Student: How does a binder cover a site where greasy leucines and prolines lie right beside charges of both signs? That is the problem posed by this GAF domain-containing protein from Alphaproteobacteria.

The target is: MTTLTVDLSVLMRAQTQLNQPYSLFQTVQDICEARFGFRFLTVLKNLPGTGNVMRMHSSEPDYPTGALKPMGLTEWGKVVLDGGQSWLGNSREDVLWAFPDAELILSKGCEACACAPVVWAGRCVGVLSLNAARDSYSSEDMTDINLIAQTLAPALI

The starting 80-residue minibinder is: MKKKFKIIENVDEKDMKLLMELVKKGAFGIDPFGDGIYLVIAQDPKTGQIYVFKLSEEDYKKHKEEFKKYQEEFVKKNVK

The predicted pose of the binder on its target:
Amino acid sequence: MTTLTVDLSVLMRAQTQLNQPYSLFQTVQDICEARFGFRFLTVLKNLPGTGNVMRMHSSEPDYPTGALKPMGLTEWGKVVLDGGQSWLGNSREDVLWAFPDAELILSKGCEACACAPVVWAGRCVGVLSLNAARDSYSSEDMTDINLIAQTLAPALI
Amino acid sequence: MKKKFKIIENVDEKDMKLLMELVKKGAFGIDPFGDGIYLVIAQDPKTGQIYVFKLSEEDYKKHKEEFKKYQEEFVKKNVK
């Protein structure tokens, strides 16, 4: 496994490539798969003043880009979107608490979700989320996922 | 016990009416669930109540162009 510093350097170089934001999203996906694994990964953009997020990227074809989700008034939204705080769920109960589409997430075998806010100028502009089986992500993983998520800011501002 | 999301598993005519009212007024998302089911997640803008409608493929197809239209209108207004 590459060091986090090497992976962050790769992500900074990915920001310079053509075909944005897709080059950056794919590089984040590839690095996250190698370091942490996931059943599926998404990138959400926070739509200020609307109470909504938009899915900008998805590793799962059944979870298409462009979908809007009214997450801003949820308890999860208060923590992650309003508060700019990471959230780590590691159980079926956590997924049910967090997401209105929990049943879809659970149907894909995912009972864990690591959500990293992308924070720019004190405001959450988006969220990187990794979804996997129960107990897949540690607090140490979350620290690294949070740093990786920040590389997404240019694509979400 | 607090319930944050209201799940509607067998969408009847009354539920479909509510769904269409919500998607005209506010934000919503649609995800394919599999097995001929689509999840439509919509929020009542007055109360903040989030609904999850488990919509049959038949009903989804019947309203697909309306859903597309309303999502495009929302994106046009709110995404730069």

Tutor: Every structure and binding change here is computed by a model judging predicted interfaces, and none is measured. Each round mutates the template, the best binder so far, and mutations carry forward only when the variant improves on it.

Student: Do p.Leu39Ala, p.Ile41Val, p.Ile50Asn and p.Gln71His together affect binding?

Tutor: They seem to: predicted binding weakens sharply. In the binder's strands, Leu39, Ile41 and Ile50 collectively cover target Pro70, Pro100 and Asp101, while helical Gln71 grazes target Leu68. The variant has no reliable pose. Lost hydrophobic bulk is a plausible cause, but no single mutation can be blamed.

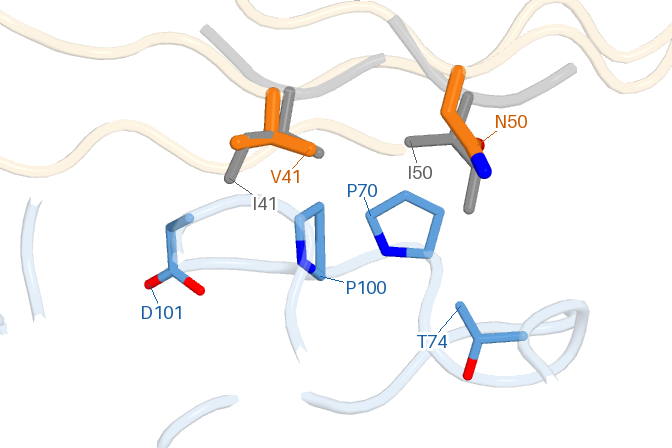
Binder p.Ile41Val and p.Ile50Asn near target Pro70 and Pro100, with old side chains gray, new ones orange and target residues blue. Dashes in these pictures mark polar contacts in a single prediction; the text follows the consensus of the predictions, so the two can differ.

Student: With p.Ala27Pro and p.Asn78Tyr, would the complex be more or less stable?

Tutor: About equally stable, by prediction. In a binder loop, Pro27 rests against target Asn52, which alanine only brushed. Binder Tyr78 meets target Thr50, as asparagine did. Contacts gained elsewhere bring no evident benefit, so the template stays.

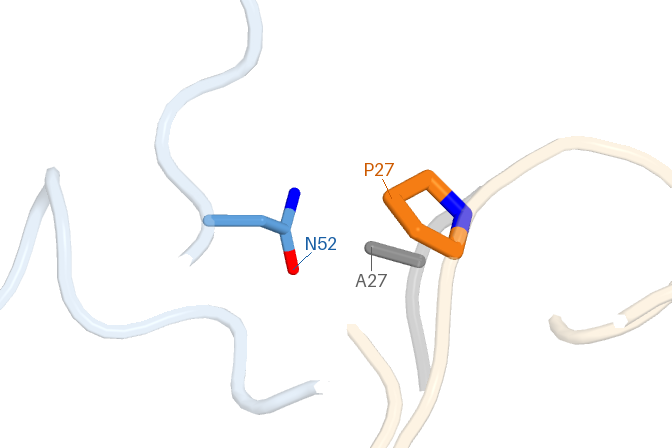
Binder p.Ala27Pro beside target Asn52.

Student: Suppose the template acquires p.Val52Tyr. Which way does binding move?

Tutor: Downward, the model predicts. Val52, on the binder's fourth strand, sits against target Pro100. Tyrosine may be too bulky there, though the variant cannot be placed with confidence.

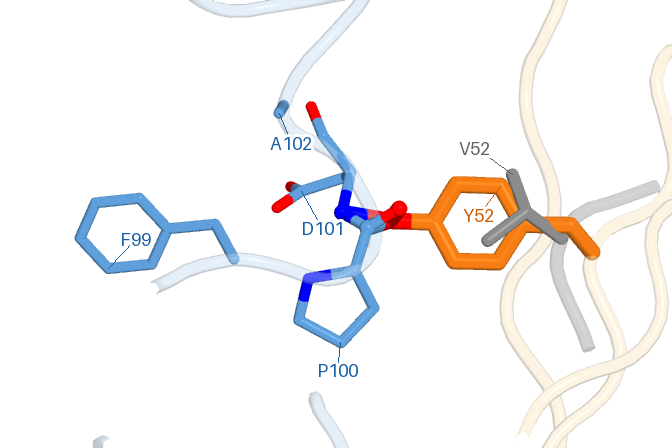
Binder p.Val52Tyr near target Phe99, Pro100 and Asp101.

Student: Tell me whether p.Phe5Ile, p.Leu39Asp, p.Gln71Ala and p.Phe74Arg affect binding.

Tutor: Apparently so: modelled binding is far weaker, with no dependable pose. The binder gives up two rings, Phe5 around target Pro100 and Phe74 against target Leu68, which binder Gln71 also skims. Its new Asp39 would probably face target Asp101, so repulsion may compound the lost packing.

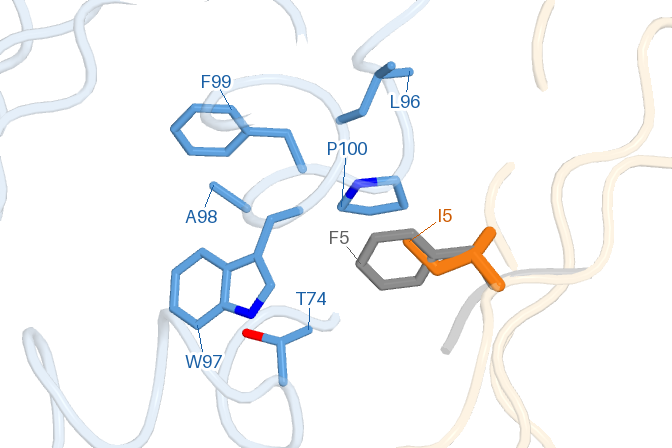
Binder p.Phe5Ile, laid onto the earlier pose, near target Phe99 and Pro100.

Student: Would p.Phe33Leu, p.Ile41Met, p.Phe74Trp and p.Asn78Tyr make the complex more or less stable?

Tutor: Much more stable in the prediction, and this becomes the template. Binder Met41 keeps isoleucine's partners and adds target Lys69 and Met71, perhaps because its flexible chain reaches farther. Binder Tyr78 adds target Asn52. Meanwhile binder Leu33 holds target Glu103 and Leu104 but loses Ser107, and binder Trp74 merely grazes target Leu68. The credit belongs to the set.

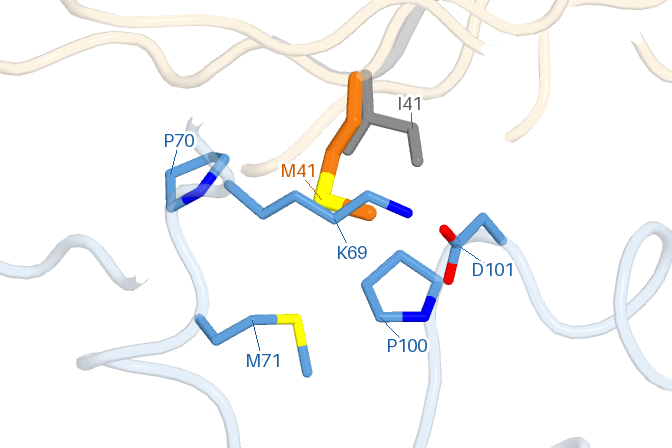
Binder p.Ile41Met among target Lys69, Pro70, Met71, Pro100 and Asp101.

Student: Where would p.Lys54Leu send binding?

Tutor: Steeply downward, as computed. Lys54, on the binder's fourth strand, forms a salt bridge with target Glu103. Leucine has no charge to offer, which may explain why no convincing pose emerges.

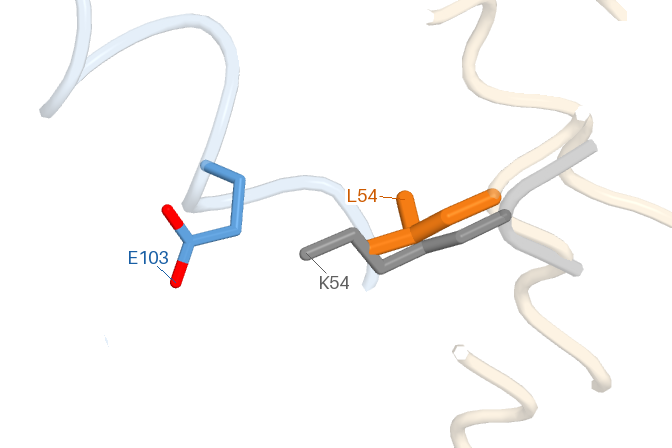
Binder p.Lys54Leu beside target Glu103.

Student: Does p.Gln71His alone make a difference?

Tutor: It seems to: predicted binding improves, and the template takes it. In the binder's second helix, Gln71 had no steady partner. His71 hydrogen-bonds to the backbone of target Gly66 and lies against Leu68. Binder Trp74 also settles onto target Leu47, Thr50 and Leu68, so histidine may help seat the helix, although two contacts elsewhere lapse. Its companions in the first round probably masked any benefit.

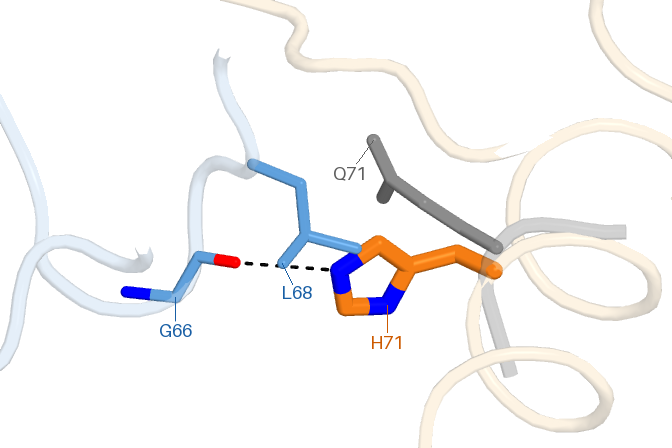
Binder p.Gln71His near target Gly66 and Leu68.

Student: If p.Lys2Phe and p.Ile50Leu go in, is the complex more or less stable?

Tutor: Less stable, the model says. Binder Phe2 reaches target Trp97 from a loop where lysine had no regular partner. But binder Leu50 touches only target Pro70, whereas isoleucine also covered Pro100. Moving the side chain's branch may cost more than the new ring earns.

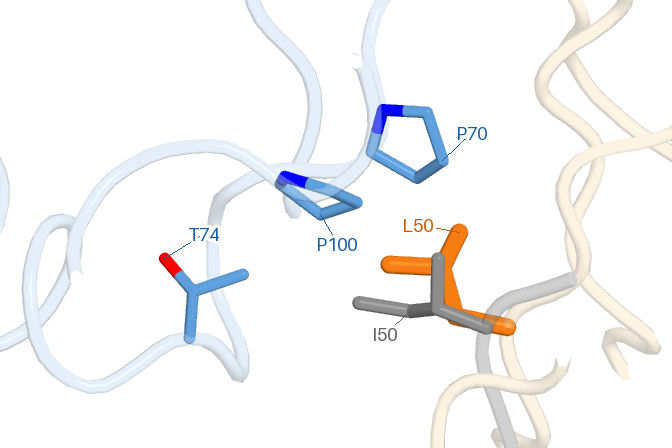
Binder p.Ile50Leu near target Pro70 and Pro100.

Student: And if the present template acquires p.Lys54Leu, which way does binding go?

Tutor: Far downward again, by prediction. The bridge to target Glu103 disappears, and binder Leu54 finds no lasting contact. The same result on two templates suggests that this charge pair matters.

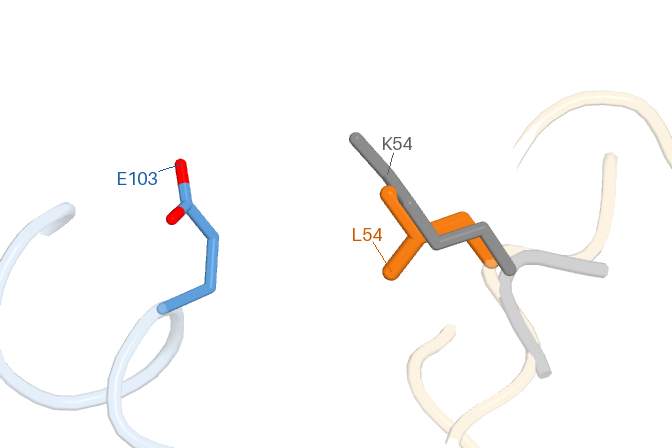
Binder p.Lys54Leu with target Glu103.

Student: Do p.Asp31His and p.Trp74Thr alter binding?

Tutor: They appear to: computed binding weakens greatly, leaving no trustworthy pose. Asp31, on the binder's second strand, bridges target Arg55 and Lys69, despite target Asp101 nearby. Histidine lacks that negative charge, and threonine is probably too small to replace binder Trp74 across target Leu47, Thr50 and Leu68.

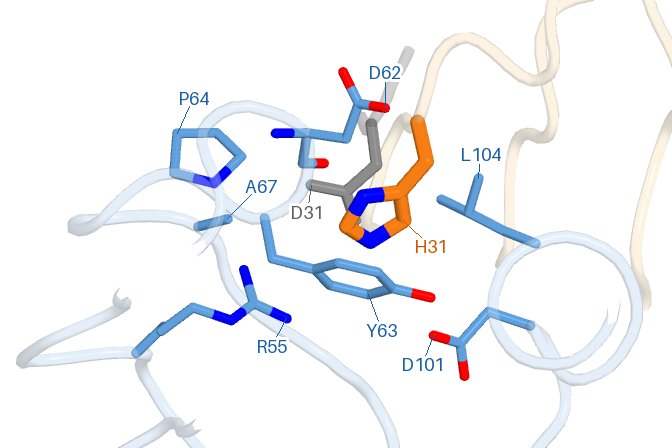
Binder p.Asp31His near target Arg55, Tyr63 and Asp101.

Student: Would stability rise or fall with p.Asp31Met and p.Gly48Lys?

Tutor: It is predicted to fall a long way, and the pose is uncertain. Binder Gly48 only skims target Leu73, while methionine cannot replace binder Asp31's salt bridges. Both variants lacking that aspartate fare badly, though neither isolates it.

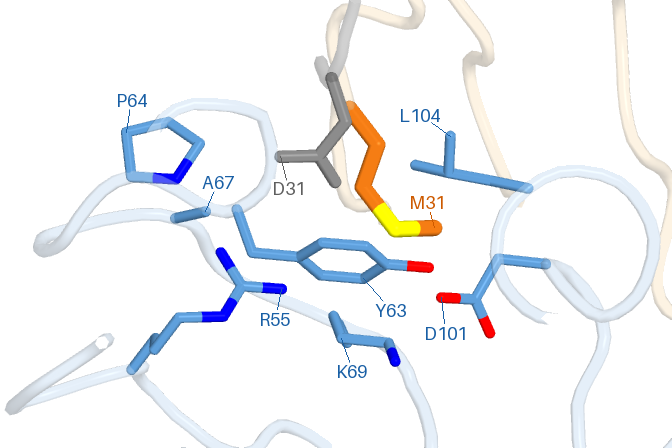
Binder p.Asp31Met near target Arg55 and Lys69.

Student: Which direction would binding take with p.Phe5Ile, p.Leu39Ala, p.Ile50Val and p.Val52Glu?

Tutor: Sharply downward in the model, without a settled pose. Binder Phe5, Ile50 and Val52 surround target Pro100, and binder Leu39 meets target Leu104. Shrinking three and charging the other probably dismantles this greasy cluster, since burying a carboxylate means stripping away its water.

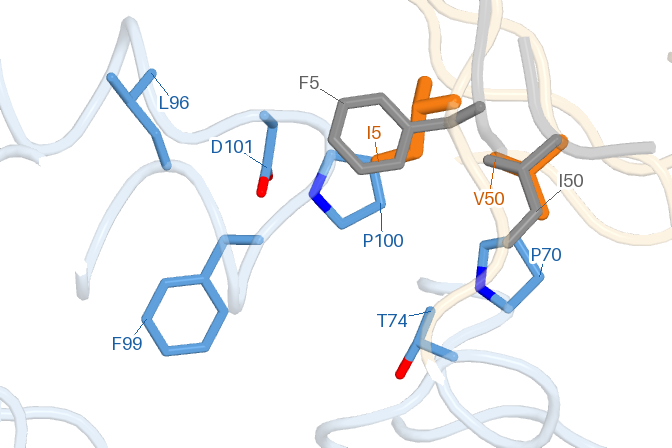
Binder p.Ile50Val and p.Phe5Ile, laid onto the earlier pose, near target Pro70 and Pro100.

Student: Does the reversal p.Trp74Phe affect binding?

Tutor: It seems to: predicted binding weakens. Binder Phe74 keeps target Thr50 and Leu68 but trades Leu47 for Asn52. Elsewhere, binder Gly29 loses its backbone hydrogen bond to target Leu68, and binder Leu39 leaves target Leu104. Other contacts form, so the larger ring may influence how the whole binder sits.

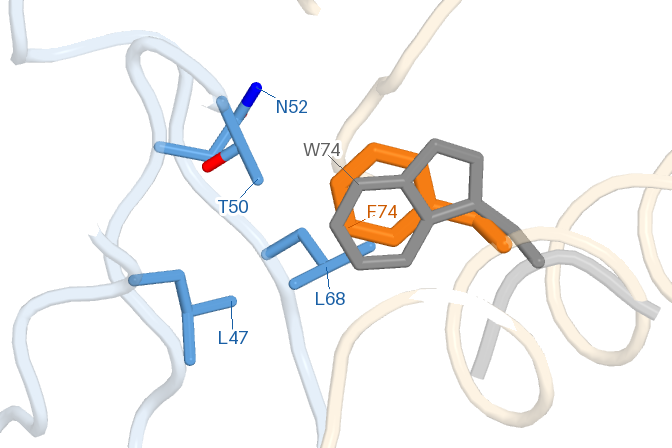
Binder p.Trp74Phe among target Leu47, Thr50, Asn52 and Leu68.

Student: With p.Phe5Val, p.Phe28Tyr, p.Leu33Met and p.Leu39Phe, is the complex more or less stable?

Tutor: Less stable, as modelled. Binder Val5 and Met33 keep their predecessors' partners, binder Tyr28 forms a backbone hydrogen bond with target Leu68, and binder Phe39 adds target Glu103. These contacts don't explain the decline.

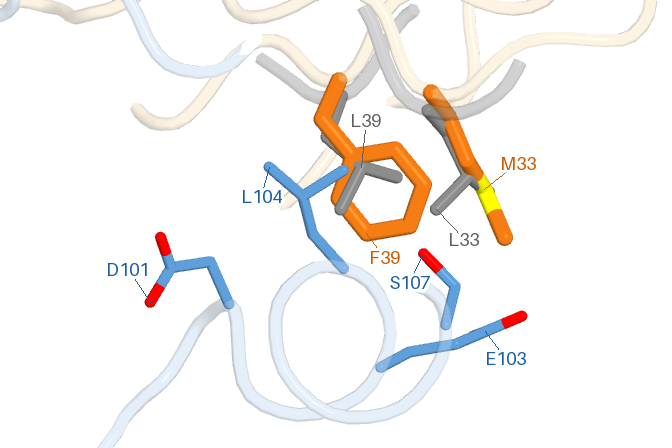
Binder p.Leu33Met and p.Leu39Phe near target Glu103 and Leu104.

Student: Imagine the template with p.Ala27Trp. Where does binding move?

Tutor: A long way down, the model predicts. Binder Ala27 lay against target Leu68, whereas tryptophan lies on target Thr50, Gly51 and Asn52. Despite gains elsewhere, binder Gly29 loses its backbone bond, and binder Leu39 and Met41 lose target Leu104 and Lys69, respectively. The big ring may lever the binder out of position.

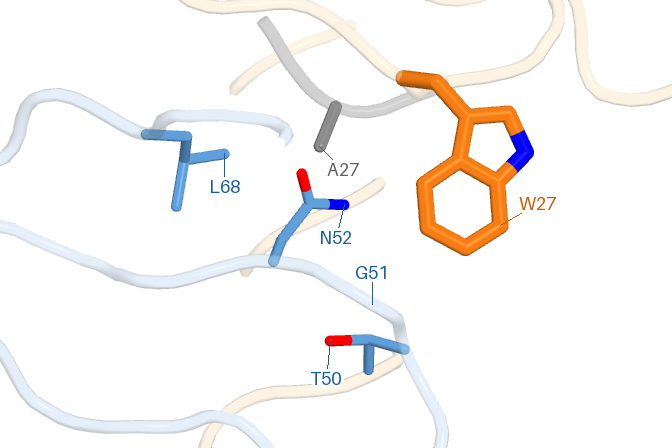
Binder p.Ala27Trp near target Thr50, Gly51, Asn52 and Leu68.

Student: Tell me whether p.Leu39Ser and p.Met41Gln change binding.

Tutor: They seem to: computed binding is much weaker. On the binder's third strand, Ser39 loses target Leu104, while Gln41 hydrogen-bonds to target Lys69 and keeps its other neighbors. Binder Asp31 also loses its bridge to target Arg55. The new bond apparently cannot repay those losses.

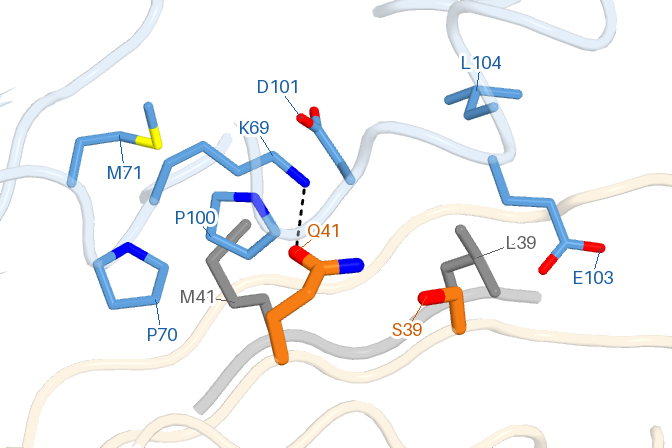
Binder p.Met41Gln and p.Leu39Ser near target Lys69, Pro100 and Leu104.

Student: Would p.Phe5Met, p.Leu33Met, p.Leu39Phe and p.His71Phe leave the complex more or less stable?

Tutor: Far less stable by prediction, with no credible pose. The first three reshape the packing against target Pro100, Glu103 and Leu104. The fourth removes the side chain that hydrogen-bonds to target Gly66, something phenylalanine's ring cannot do. Either effect could contribute.

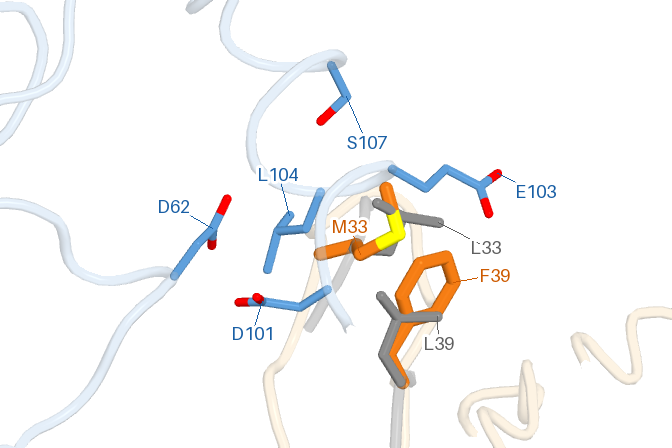
Binder p.Leu33Met and p.Leu39Phe near target Glu103, Leu104 and Ser107.

Student: Which way would p.Ala27Val, p.Gly29Leu, p.Pro32Asn and p.Gly48Leu push binding?

Tutor: Strongly downward in the model, and the placement is unclear. In the template, binder Ala27 and Gly29 meet target Leu68, binder Pro32 touches target Asp62, and binder Gly48 brushes target Leu73. I suspect a leucine at binder position 29 crowds the backbone pairing, but the four effects can't be separated.

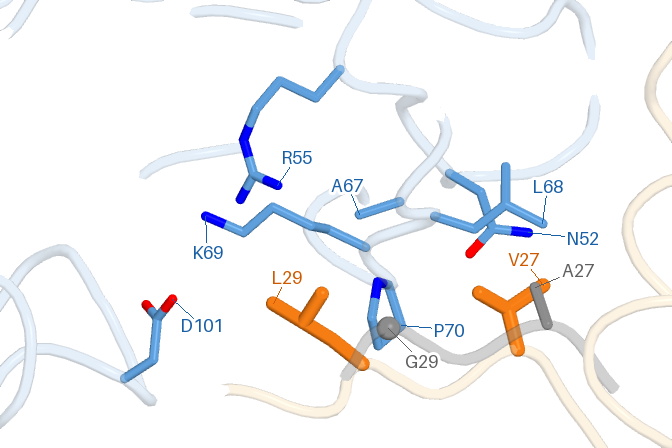
Binder p.Gly29Leu and p.Ala27Val near target Asn52, Leu68 and Lys69.

Student: Do p.Ala27Pro and p.Gly48Lys together influence binding?

Tutor: They appear to: predicted binding improves, and both join the template. Binder Pro27 keeps target Leu68 and adds Asn52, perhaps also stiffening its loop. Binder Lys48 leans on target Leu73, plausibly through its hydrocarbon stem. Packing shifts elsewhere too, with binder Met41 regaining target Met71 and binder Trp74 leaving target Leu47 and Thr50. Neither mutation is tested alone, but lysine's presence here points to p.Asp31Met as the trouble in their earlier pairing.

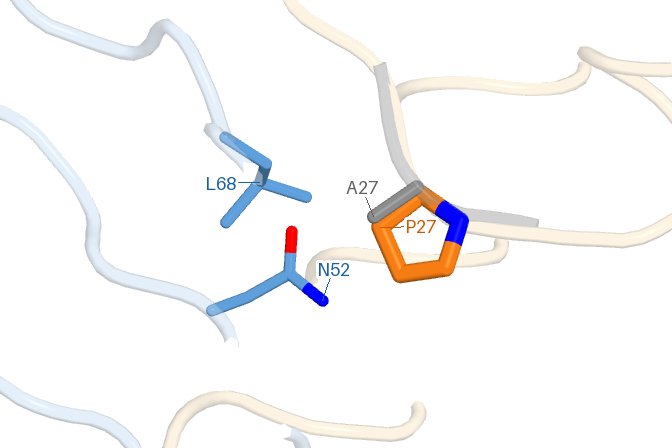
Binder p.Ala27Pro beside target Asn52 and Leu68.

Student: Which design comes out best overall?

Tutor: That one, which is predicted to bind far better than the start. It carries p.Ala27Pro, p.Phe33Leu, p.Ile41Met, p.Gly48Lys, p.Gln71His, p.Phe74Trp and p.Asn78Tyr.

Its sequence is: MKKKFKIIENVDEKDMKLLMELVKKGPFGIDPLGDGIYLVMAQDPKTKQIYVFKLSEEDYKKHKEEFKKYHEEWVKKYVK

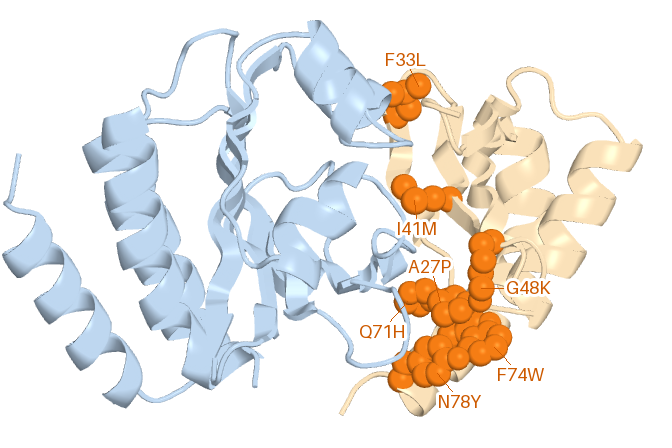
The final complex, with the target pale blue, the binder pale orange and side chains that differ from the start as orange spheres.

Student: So what does this target want from a binder?

Tutor: The predictions favor a fitted hydrophobic face, with binder Phe5, Met41, Ile50 and Val52 around target Pro100, and binder Leu33 and Leu39 on target Leu104. Beside it they favor matched charges: binder Lys54 for target Glu103 and, on less direct evidence, binder Asp31 for target Arg55 and Lys69.

Around target Leu68, they favor compact binder residues, Pro27 and Gly29, which probably let the backbones pair. On the binder's helix, they prefer His71 for its hydrogen bond to target Gly66, and Trp74 over phenylalanine, though the tryptophan's contacts vary between designs.

They discourage removing either charge or putting large rings at binder positions 27 and 52. Combinations that shrink the hydrophobic face or make it polar also fare badly, and a new contact is no assurance of better predicted binding.